The target is Archease from the TACK group.

Target sequence: MRWYRELPHMSDALMEAYGRTMPEVFANAARAMMSIMLDVRRVRGALEERCEVQGDDVENLLYNWLECVLNKLQVDGNAFTRFHIDMDDRGTRLSAIMKGERYDPSRHGMGREVKAVTYHMMSVGRRDGLYYARFLLDL

Starting minibinder sequence: QRTAIITEGEPARVELPDGEVIEVSDDNVDNPDVFAFEDRDDDGNEYLIVIYKDKVYRFRIIRQ

Modelled complex:
């Protein structure tokens, strides 16, 4: 079962991801974003890369994190779908090990194109002991 | 302690604290107000996490 879902929205993709910890919700948020564009279940861990991200607050950190992952696909052509994240206590910086492979539409599928991560409706929080991240992807 | 009985190939049914019974499936296509996923603690206990109308419920999984 997935730790993320798409919420109803008229034109863009409104995503919500969950986790037991803040690092887990950030990993699941990136996987949710990738699931819009391709079949994450078909991506193998042939490549490993690192990403270091900082933010002014936790929402800015999430924005910069999702941008890092999105740019790997858009600029380098690499689909990363598995993540190991270390994050500071304040939620202002993270270090990630990302696993994936070169994007191949014939193997990984072609979903919807994500143009950008947006700040609109972005929220990171905790509800009944479960962390969540909600974010809108410009299609 | 609330429990969820999961039988392979069948949707799960869970009872909320108010007595309402909801059905949980892999895709939750039949009820868009329901979202669920599984969790495991450090001792290996399995839980069904159910999000329904902005509330989070946890059920201990019993597999049959």
């Amino acid at each position: 079962m997935r730790w993320y879902r798409e919420l109803p929205h008229m034109s863009d993709a409104l995503m919500e991801a969950y986790g037991r910890t803040m690092p887990e919700v950030f990993a699941n948020a990136a996987r949710a974003m990738m699931s819009i564009m391709l079949d994450v279940r078909r991506v193998r861990g042939a490549l490993e890369e690192r990403c270091e991200v900082q933010g002014d607050d936790v929402e800015n950190l999430l924005y910069n994190w999702l941008e890092c992952v999105l740019n790997k696909l858009q600029v380098d052509g690499n689909a990363f779908t598995r993540f190991h994240i270390d994050m500071d206590d304040r939620g202002t910086r993270l270090s990630a090990i990302m696993k994936g492979e070169r994007y191949d539409p014939s193997r990984h599928g072609m979903g919807r194109e994500v143009k950008a991560v947006t700040y609109h409706m972005m929220s990171v929080g905790r509800r009944d002991g479960l962390y969540y991240a909600r974010f809108l992807l410009d299609l | 302690q609330r429990t969820a009985i999961i039988t392979e190939g069948e949707p799960a049914r869970v009872e909320l604290p108010d007595g309402e019974v909801i059905e949980v499936s892999d895709d939750n296509v039949d009820n868009p107000d329901v979202f669920a996923f599984e969790d495991r603690d450090d001792d290996g206990n399995e839980y069904l996490i159910v999000i329904y109308k902005d509330k989070v419920y946890r059920f201990r999984i019993i597999r049959q």

Every structure here is computed, and every statement about binding is a prediction drawn from a modelled interface, not a measurement.

The first round puts glutamate in place of the binder's Asp39, which lies against target Trp3 and Arg20 and forms a salt bridge with the arginine. The variant is predicted to underperform the parent, the best design so far, by a wide margin. It has no reliable docked position. The charge is unchanged, so the extra methylene probably spoils the fit of the carboxylate.

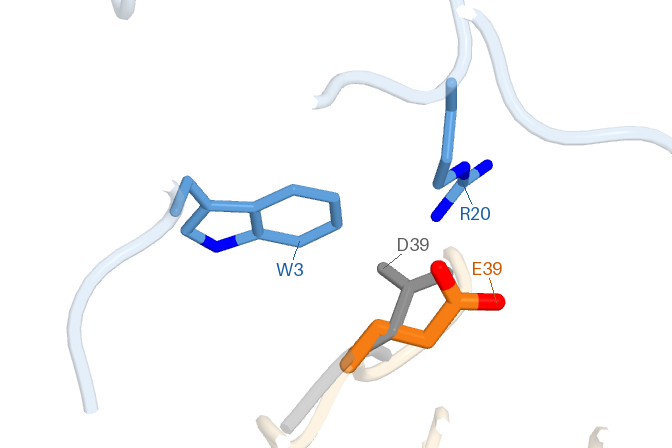
Glutamate in place of Asp39 near target Trp3 and Arg20, with the old side chain gray, the new one orange and target residues blue. Dashes in these pictures mark polar contacts in a single prediction; only those that persist from model to model count as bonds in the text.

Round 2 places lysine at binder Val56, which touches target Arg127, Asp128 and Leu130 and makes a backbone hydrogen bond to Asp128. All told, the variant is predicted to bind more weakly. Its placement is uncertain, but a long, positive side chain may be ill suited to a spot beside Leu130 and Arg127.

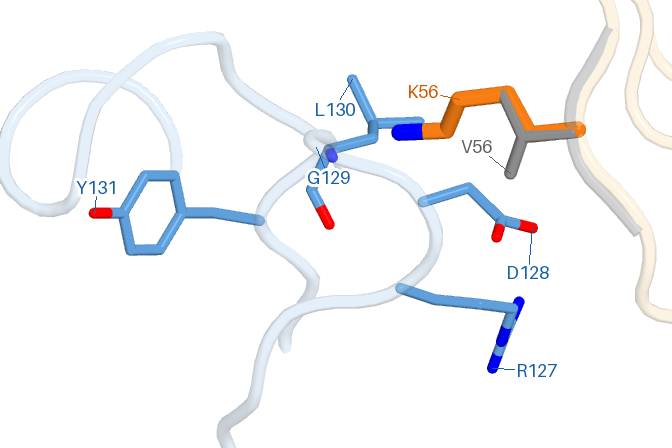
Lysine in place of Val56, overlaid on the parent's pose, with target Arg127, Asp128, Gly129, Leu130 and Tyr131.

Round 3 tests arginine in place of binder Lys55, which only grazes target Asp128. This edit tends to improve predicted binding, and the variant becomes the parent. Arg55 rests against Asp128 and forms a salt bridge with it, although binder Arg40 loses its backbone hydrogen bond to target Arg20. The broad guanidinium group likely engages the carboxylate more readily than lysine's amine does.

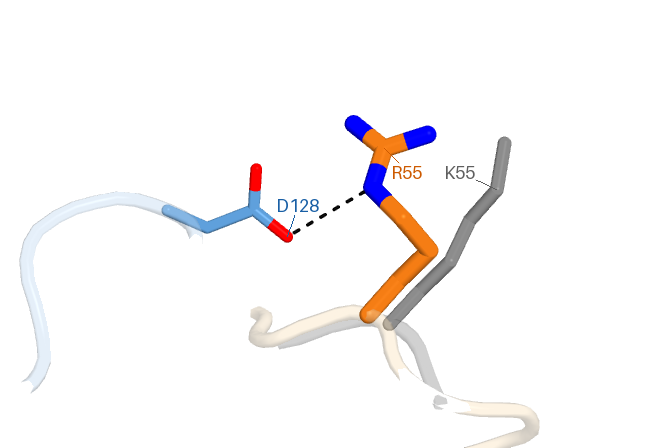
Arginine in place of Lys55, beside target Asp128.

Round 4 combines tyrosine in place of Ala36, tyrosine in place of Phe37, aspartate in place of Glu38 and isoleucine in place of Val56. In the parent, Ala36 brushes target Met1, Phe37 contacts Met1, Trp3 and Tyr18, Glu38 touches Met1, and Val56 sits against Arg127, Asp128 and Leu130. Together the edits make predicted binding much weaker. No dependable complex emerges, and the loss cannot be assigned to any one edit.

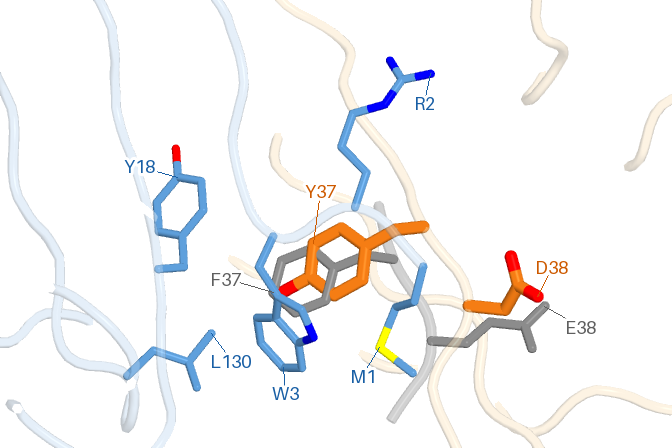
Tyrosine in place of Phe37 and aspartate in place of Glu38, with target Met1, Arg2, Trp3, Tyr18 and Leu130.

Round 5 returns to glutamate in place of Asp39, now in the Arg55 parent, where the aspartate touches target Trp3 and pairs with Arg20. If tested, this variant should come out behind the parent. Again it cannot be placed with confidence, which supports the inference that side-chain length matters here.

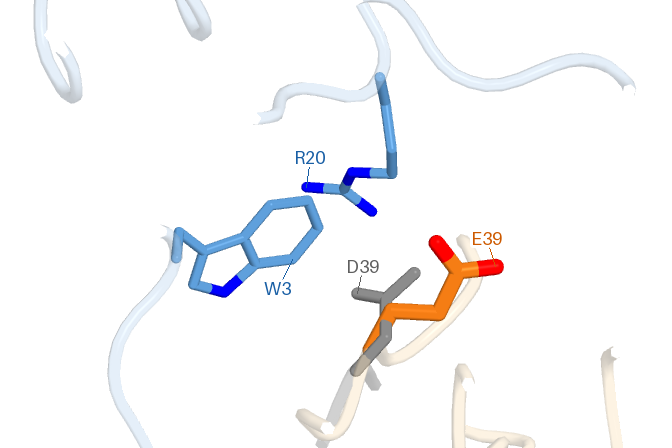
Glutamate in place of Asp39, with target Trp3 and Arg20.

Round 6 introduces asparagine in place of Ser25, leucine in place of Phe37, lysine in place of Arg40 and tyrosine in place of Asp54. Ser25 has no persistent contact, Phe37 meets target Met1, Trp3 and Tyr18, Arg40 skims Arg20, and Asp54 makes a backbone hydrogen bond to Arg127. With these edits, the binder is predicted to grip the target about the same, and the parent stays.

Leu37 keeps Trp3 and Tyr18 but loses Met1, and the other edited positions interact as before. Binder Pro32 gains a backbone hydrogen bond to target Arg5, and binder Ile51 reaches Leu130. An aliphatic residue seems acceptable at 37, though opposing effects could be cancelling.

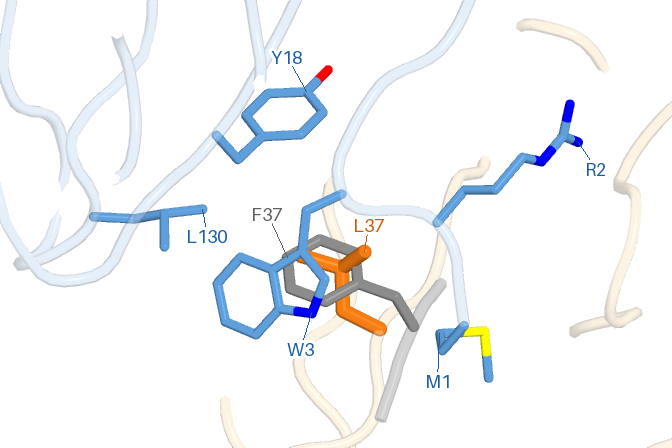
Leucine in place of Phe37, with target Met1, Arg2, Trp3, Tyr18 and Leu130.

Round 7 puts asparagine in place of Asp39, the binder residue that touches target Trp3 and bridges to Arg20. The variant is predicted to fall far short of the parent. No trustworthy binding position is found. Asparagine keeps the size but removes the charge, so together with the glutamate rounds this suggests that the site needs both a negative charge and a short reach.

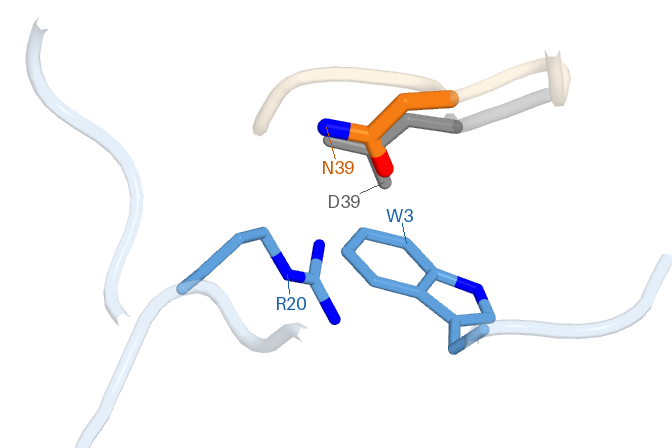
Asparagine in place of Asp39, with target Trp3 and Arg20.

Round 8 isolates aspartate in place of binder Glu38, which lies against target Met1. Overall, the variant is predicted to bind no differently, and it is not kept. Asp38 gives up Met1 and shows a backbone hydrogen bond to target Trp3, an interaction that needs no particular side chain. This edit alone is therefore unlikely to explain round 4.

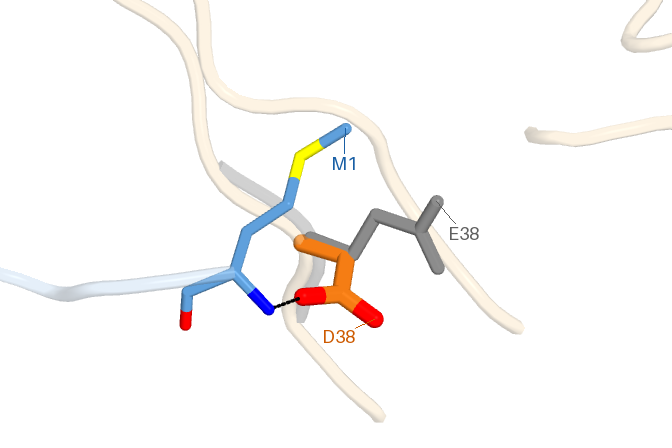
Aspartate in place of Glu38, near target Met1.

Round 9 examines asparagine in place of Ser25, a binder loop residue with no lasting target contact. The edit tends to leave predicted binding alone and is not carried forward. Asn25 also stays clear of the target, which probably accounts for the result.

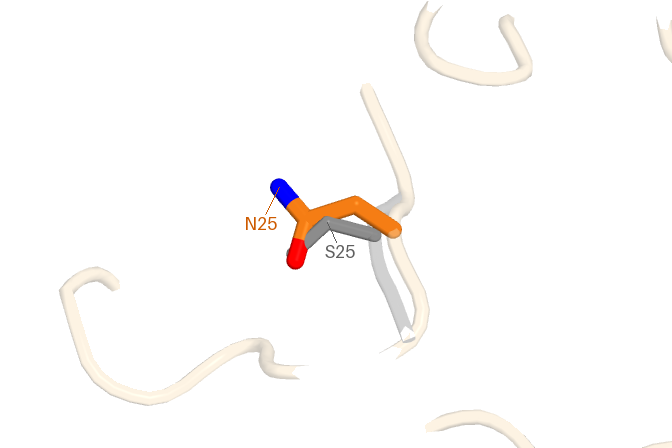
Asparagine in place of Ser25, with no target residue near enough to draw.

Round 10 tries glutamine in place of Glu38, the binder residue resting on target Met1. This makes predicted binding no different, and the parent is retained. Gln38 preserves the Met1 contact. With aspartate also tolerated, neither the charge nor the exact length appears important at 38.

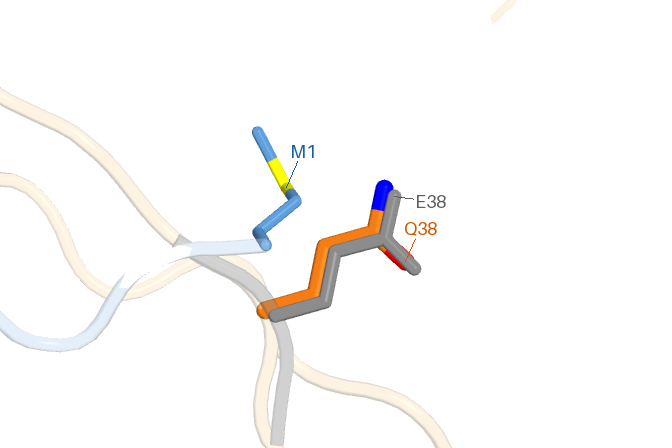
Glutamine in place of Glu38, near target Met1.

Round 11 sets aspartate in place of binder Arg55, which touches target Asp128 and forms a salt bridge with it. In a test, the variant would be expected to trail the parent. Asp55 brings a negative charge close to Asp128, so an attraction probably becomes a repulsion.

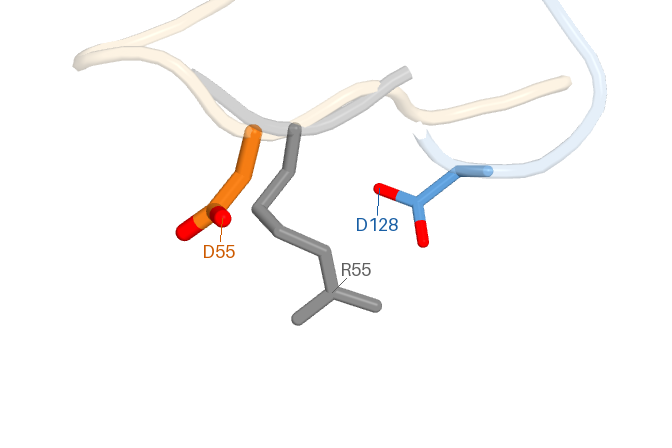
Aspartate in place of Arg55, beside target Asp128.

Round 12 puts tyrosine in place of binder Phe35, whose ring contacts target Tyr4, Arg5 and Tyr18. With this edit, the modelled grip is about the same, and the parent stands. Tyr35 keeps all three contacts and adds hydrogen bonds to the backbone of target Arg2 and Tyr4, while binder Pro32 gains a backbone hydrogen bond to Arg5. The new bonds may only repay the cost of removing water from the hydroxyl.

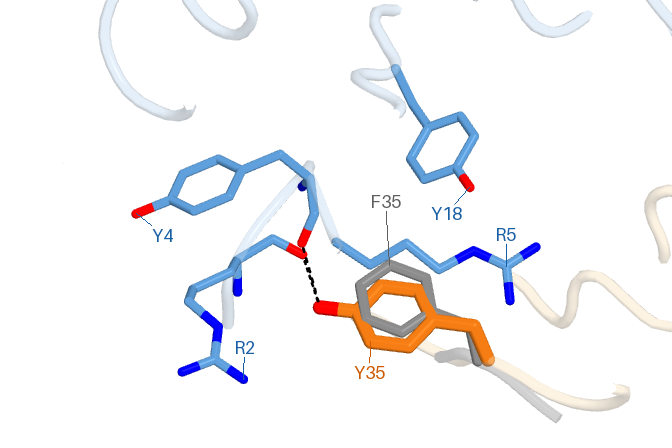
Tyrosine in place of Phe35, with target Arg2, Tyr4, Arg5 and Tyr18.

Round 13 tests proline in place of Phe37, a binder strand residue that lies against target Met1, Trp3 and Tyr18. The variant is predicted to underperform the parent. Pro37 retains Met1 and Trp3 but loses Tyr18. Binder Pro32 gains contact with target Pro8 and a backbone hydrogen bond to Arg5, and binder Phe35 reaches Trp3, evidently without compensating. Proline is probably too short to reach Tyr18, and its lack of an amide hydrogen may disturb the strand.

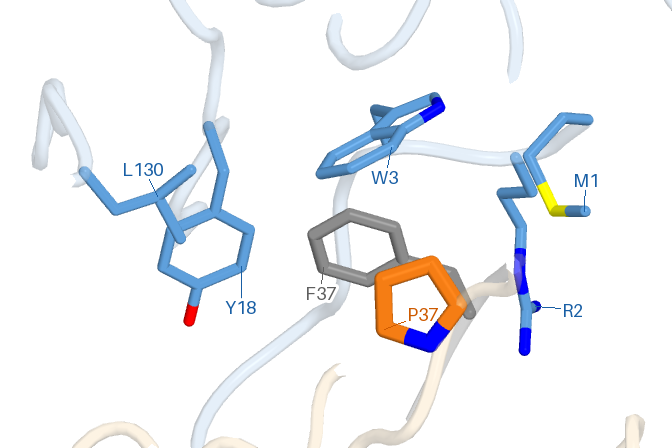
Proline in place of Phe37, with target Met1, Arg2, Trp3, Tyr18 and Leu130.

Round 14 places methionine at the same Phe37, with its contacts to target Met1, Trp3 and Tyr18. On balance, the variant is predicted to bind more strongly, and it becomes the parent. Met37 holds Trp3 and Tyr18 while releasing Met1. Binder Ile49 now touches Trp3, and binder Ile51 touches Leu130. A flexible nonpolar chain may let these neighbours settle closer. The leucine variant in round 6 made similar contacts without a gain, however, so the contacts explain the result only in part.

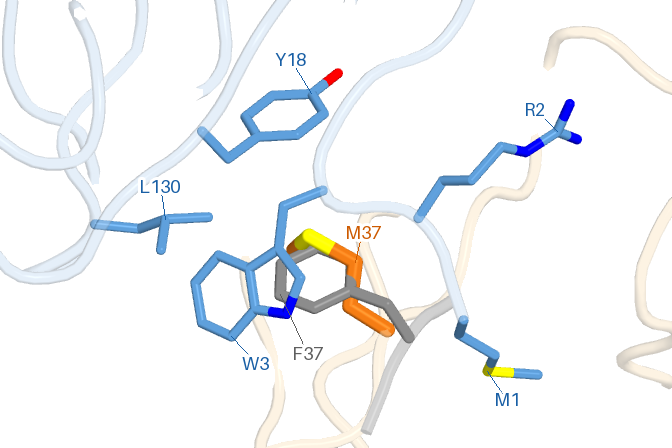
Methionine in place of Phe37, with target Met1, Arg2, Trp3, Tyr18 and Leu130.

Round 15 brings together aspartate in place of Val29, aspartate in place of Asn31, proline in place of Ala36 and isoleucine in place of Tyr47. Of these binder residues, only Ala36 meets the target, lightly, at Met1 and Arg2. The set greatly improves predicted binding, and all four edits pass into the new parent.

Asp29 makes a backbone hydrogen bond to target Arg2, and Asp31 forms a salt bridge with Arg2 and touches Arg5. Pro36 rests on Met1, while Ile47 has no regular contact. The unedited binder Asn28 now touches Met1 and hydrogen bonds with Arg2. Three interactions disappear: binder Phe35 with target Tyr4, binder Ile51 with Leu130, and a backbone hydrogen bond from binder Glu38 to Trp3. The more acidic loop plausibly suits the target's arginine-bearing N-terminal segment, but no edit can be credited individually.

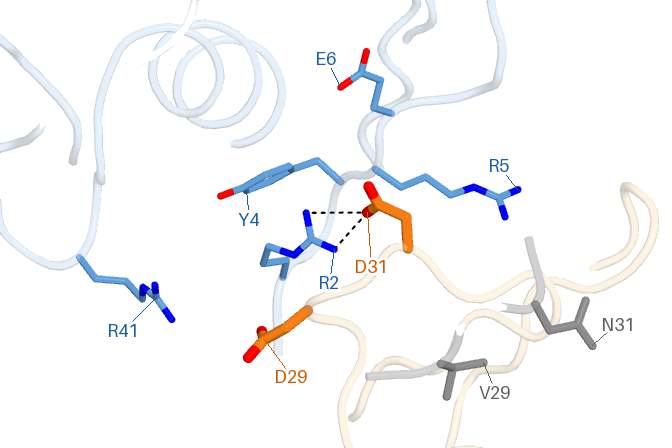
Aspartates in place of Asn31 and Val29, with the old binder overlaid on the new pose, near target Arg2, Tyr4, Arg5, Glu6 and Arg41.

Round 16 puts tryptophan in place of binder Phe35, which now contacts target Arg5 and Tyr18. This makes predicted binding much weaker, and the edit is dropped. Trp35 touches Arg2, Tyr4 and Arg5 and hydrogen bonds to the Arg2 backbone, but it loses Tyr18. Binder Pro32 gains a backbone hydrogen bond to Arg5, and binder Ile51 regains Leu130. Meanwhile, binder Asp31 loses both its Arg2 salt bridge and its Arg5 contact, and binder Asn28 leaves Met1. The bulky indole seems to displace the loop interactions that a single ring accommodates.

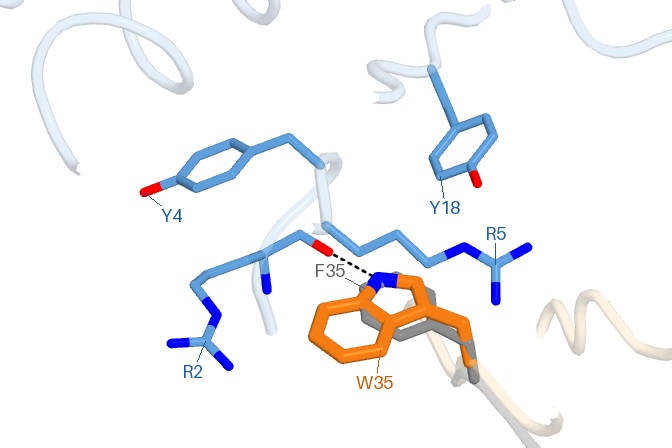
Tryptophan in place of Phe35, with target Arg2, Tyr4, Arg5 and Tyr18.

The best design overall is the round 15 variant, which carries Asp29, Asp31, Pro36, Met37, Ile47 and Arg55. Its interface is modelled with confidence, and it is predicted to bind far better than the starting design.

Final sequence: QRTAIITEGEPARVELPDGEVIEVSDDNDDDPDVFPMEDRDDDGNEILIVIYKDRVYRFRIIRQ

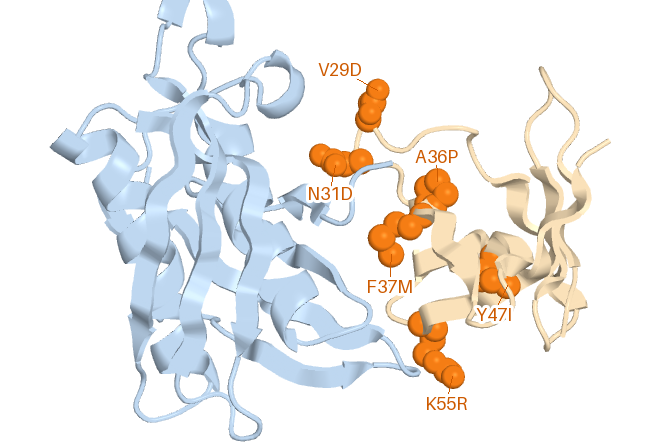
The whole final complex, with the target pale blue, the binder pale orange and side chains that differ from the start shown as orange spheres.

For this target, the predictions favor a nonpolar centre bordered by matched charges. At the centre, binder position 37 does best with methionine against target Trp3 and Tyr18, flanked by Ile49 and Ile51. Position 35 suits a single aromatic ring against target Arg5 and Tyr18: phenylalanine, or tyrosine as tried before the loop changed. At the edges, the predictions favor aspartate at 39 for target Arg20 and arginine at 55 for target Asp128, with Val56 beside target Leu130 and Arg58 bonding to the nearby target backbone. Asp29, Asp31 and Pro36 are favored as part of a set, joining Asn28 around target Met1, Arg2 and Arg5.

Binder positions 25 and 38 tolerate the conservative edits tried. The predictions argue against lengthening or neutralizing Asp39, and against aspartate at 55, lysine at 56, proline at 37 and tryptophan at 35.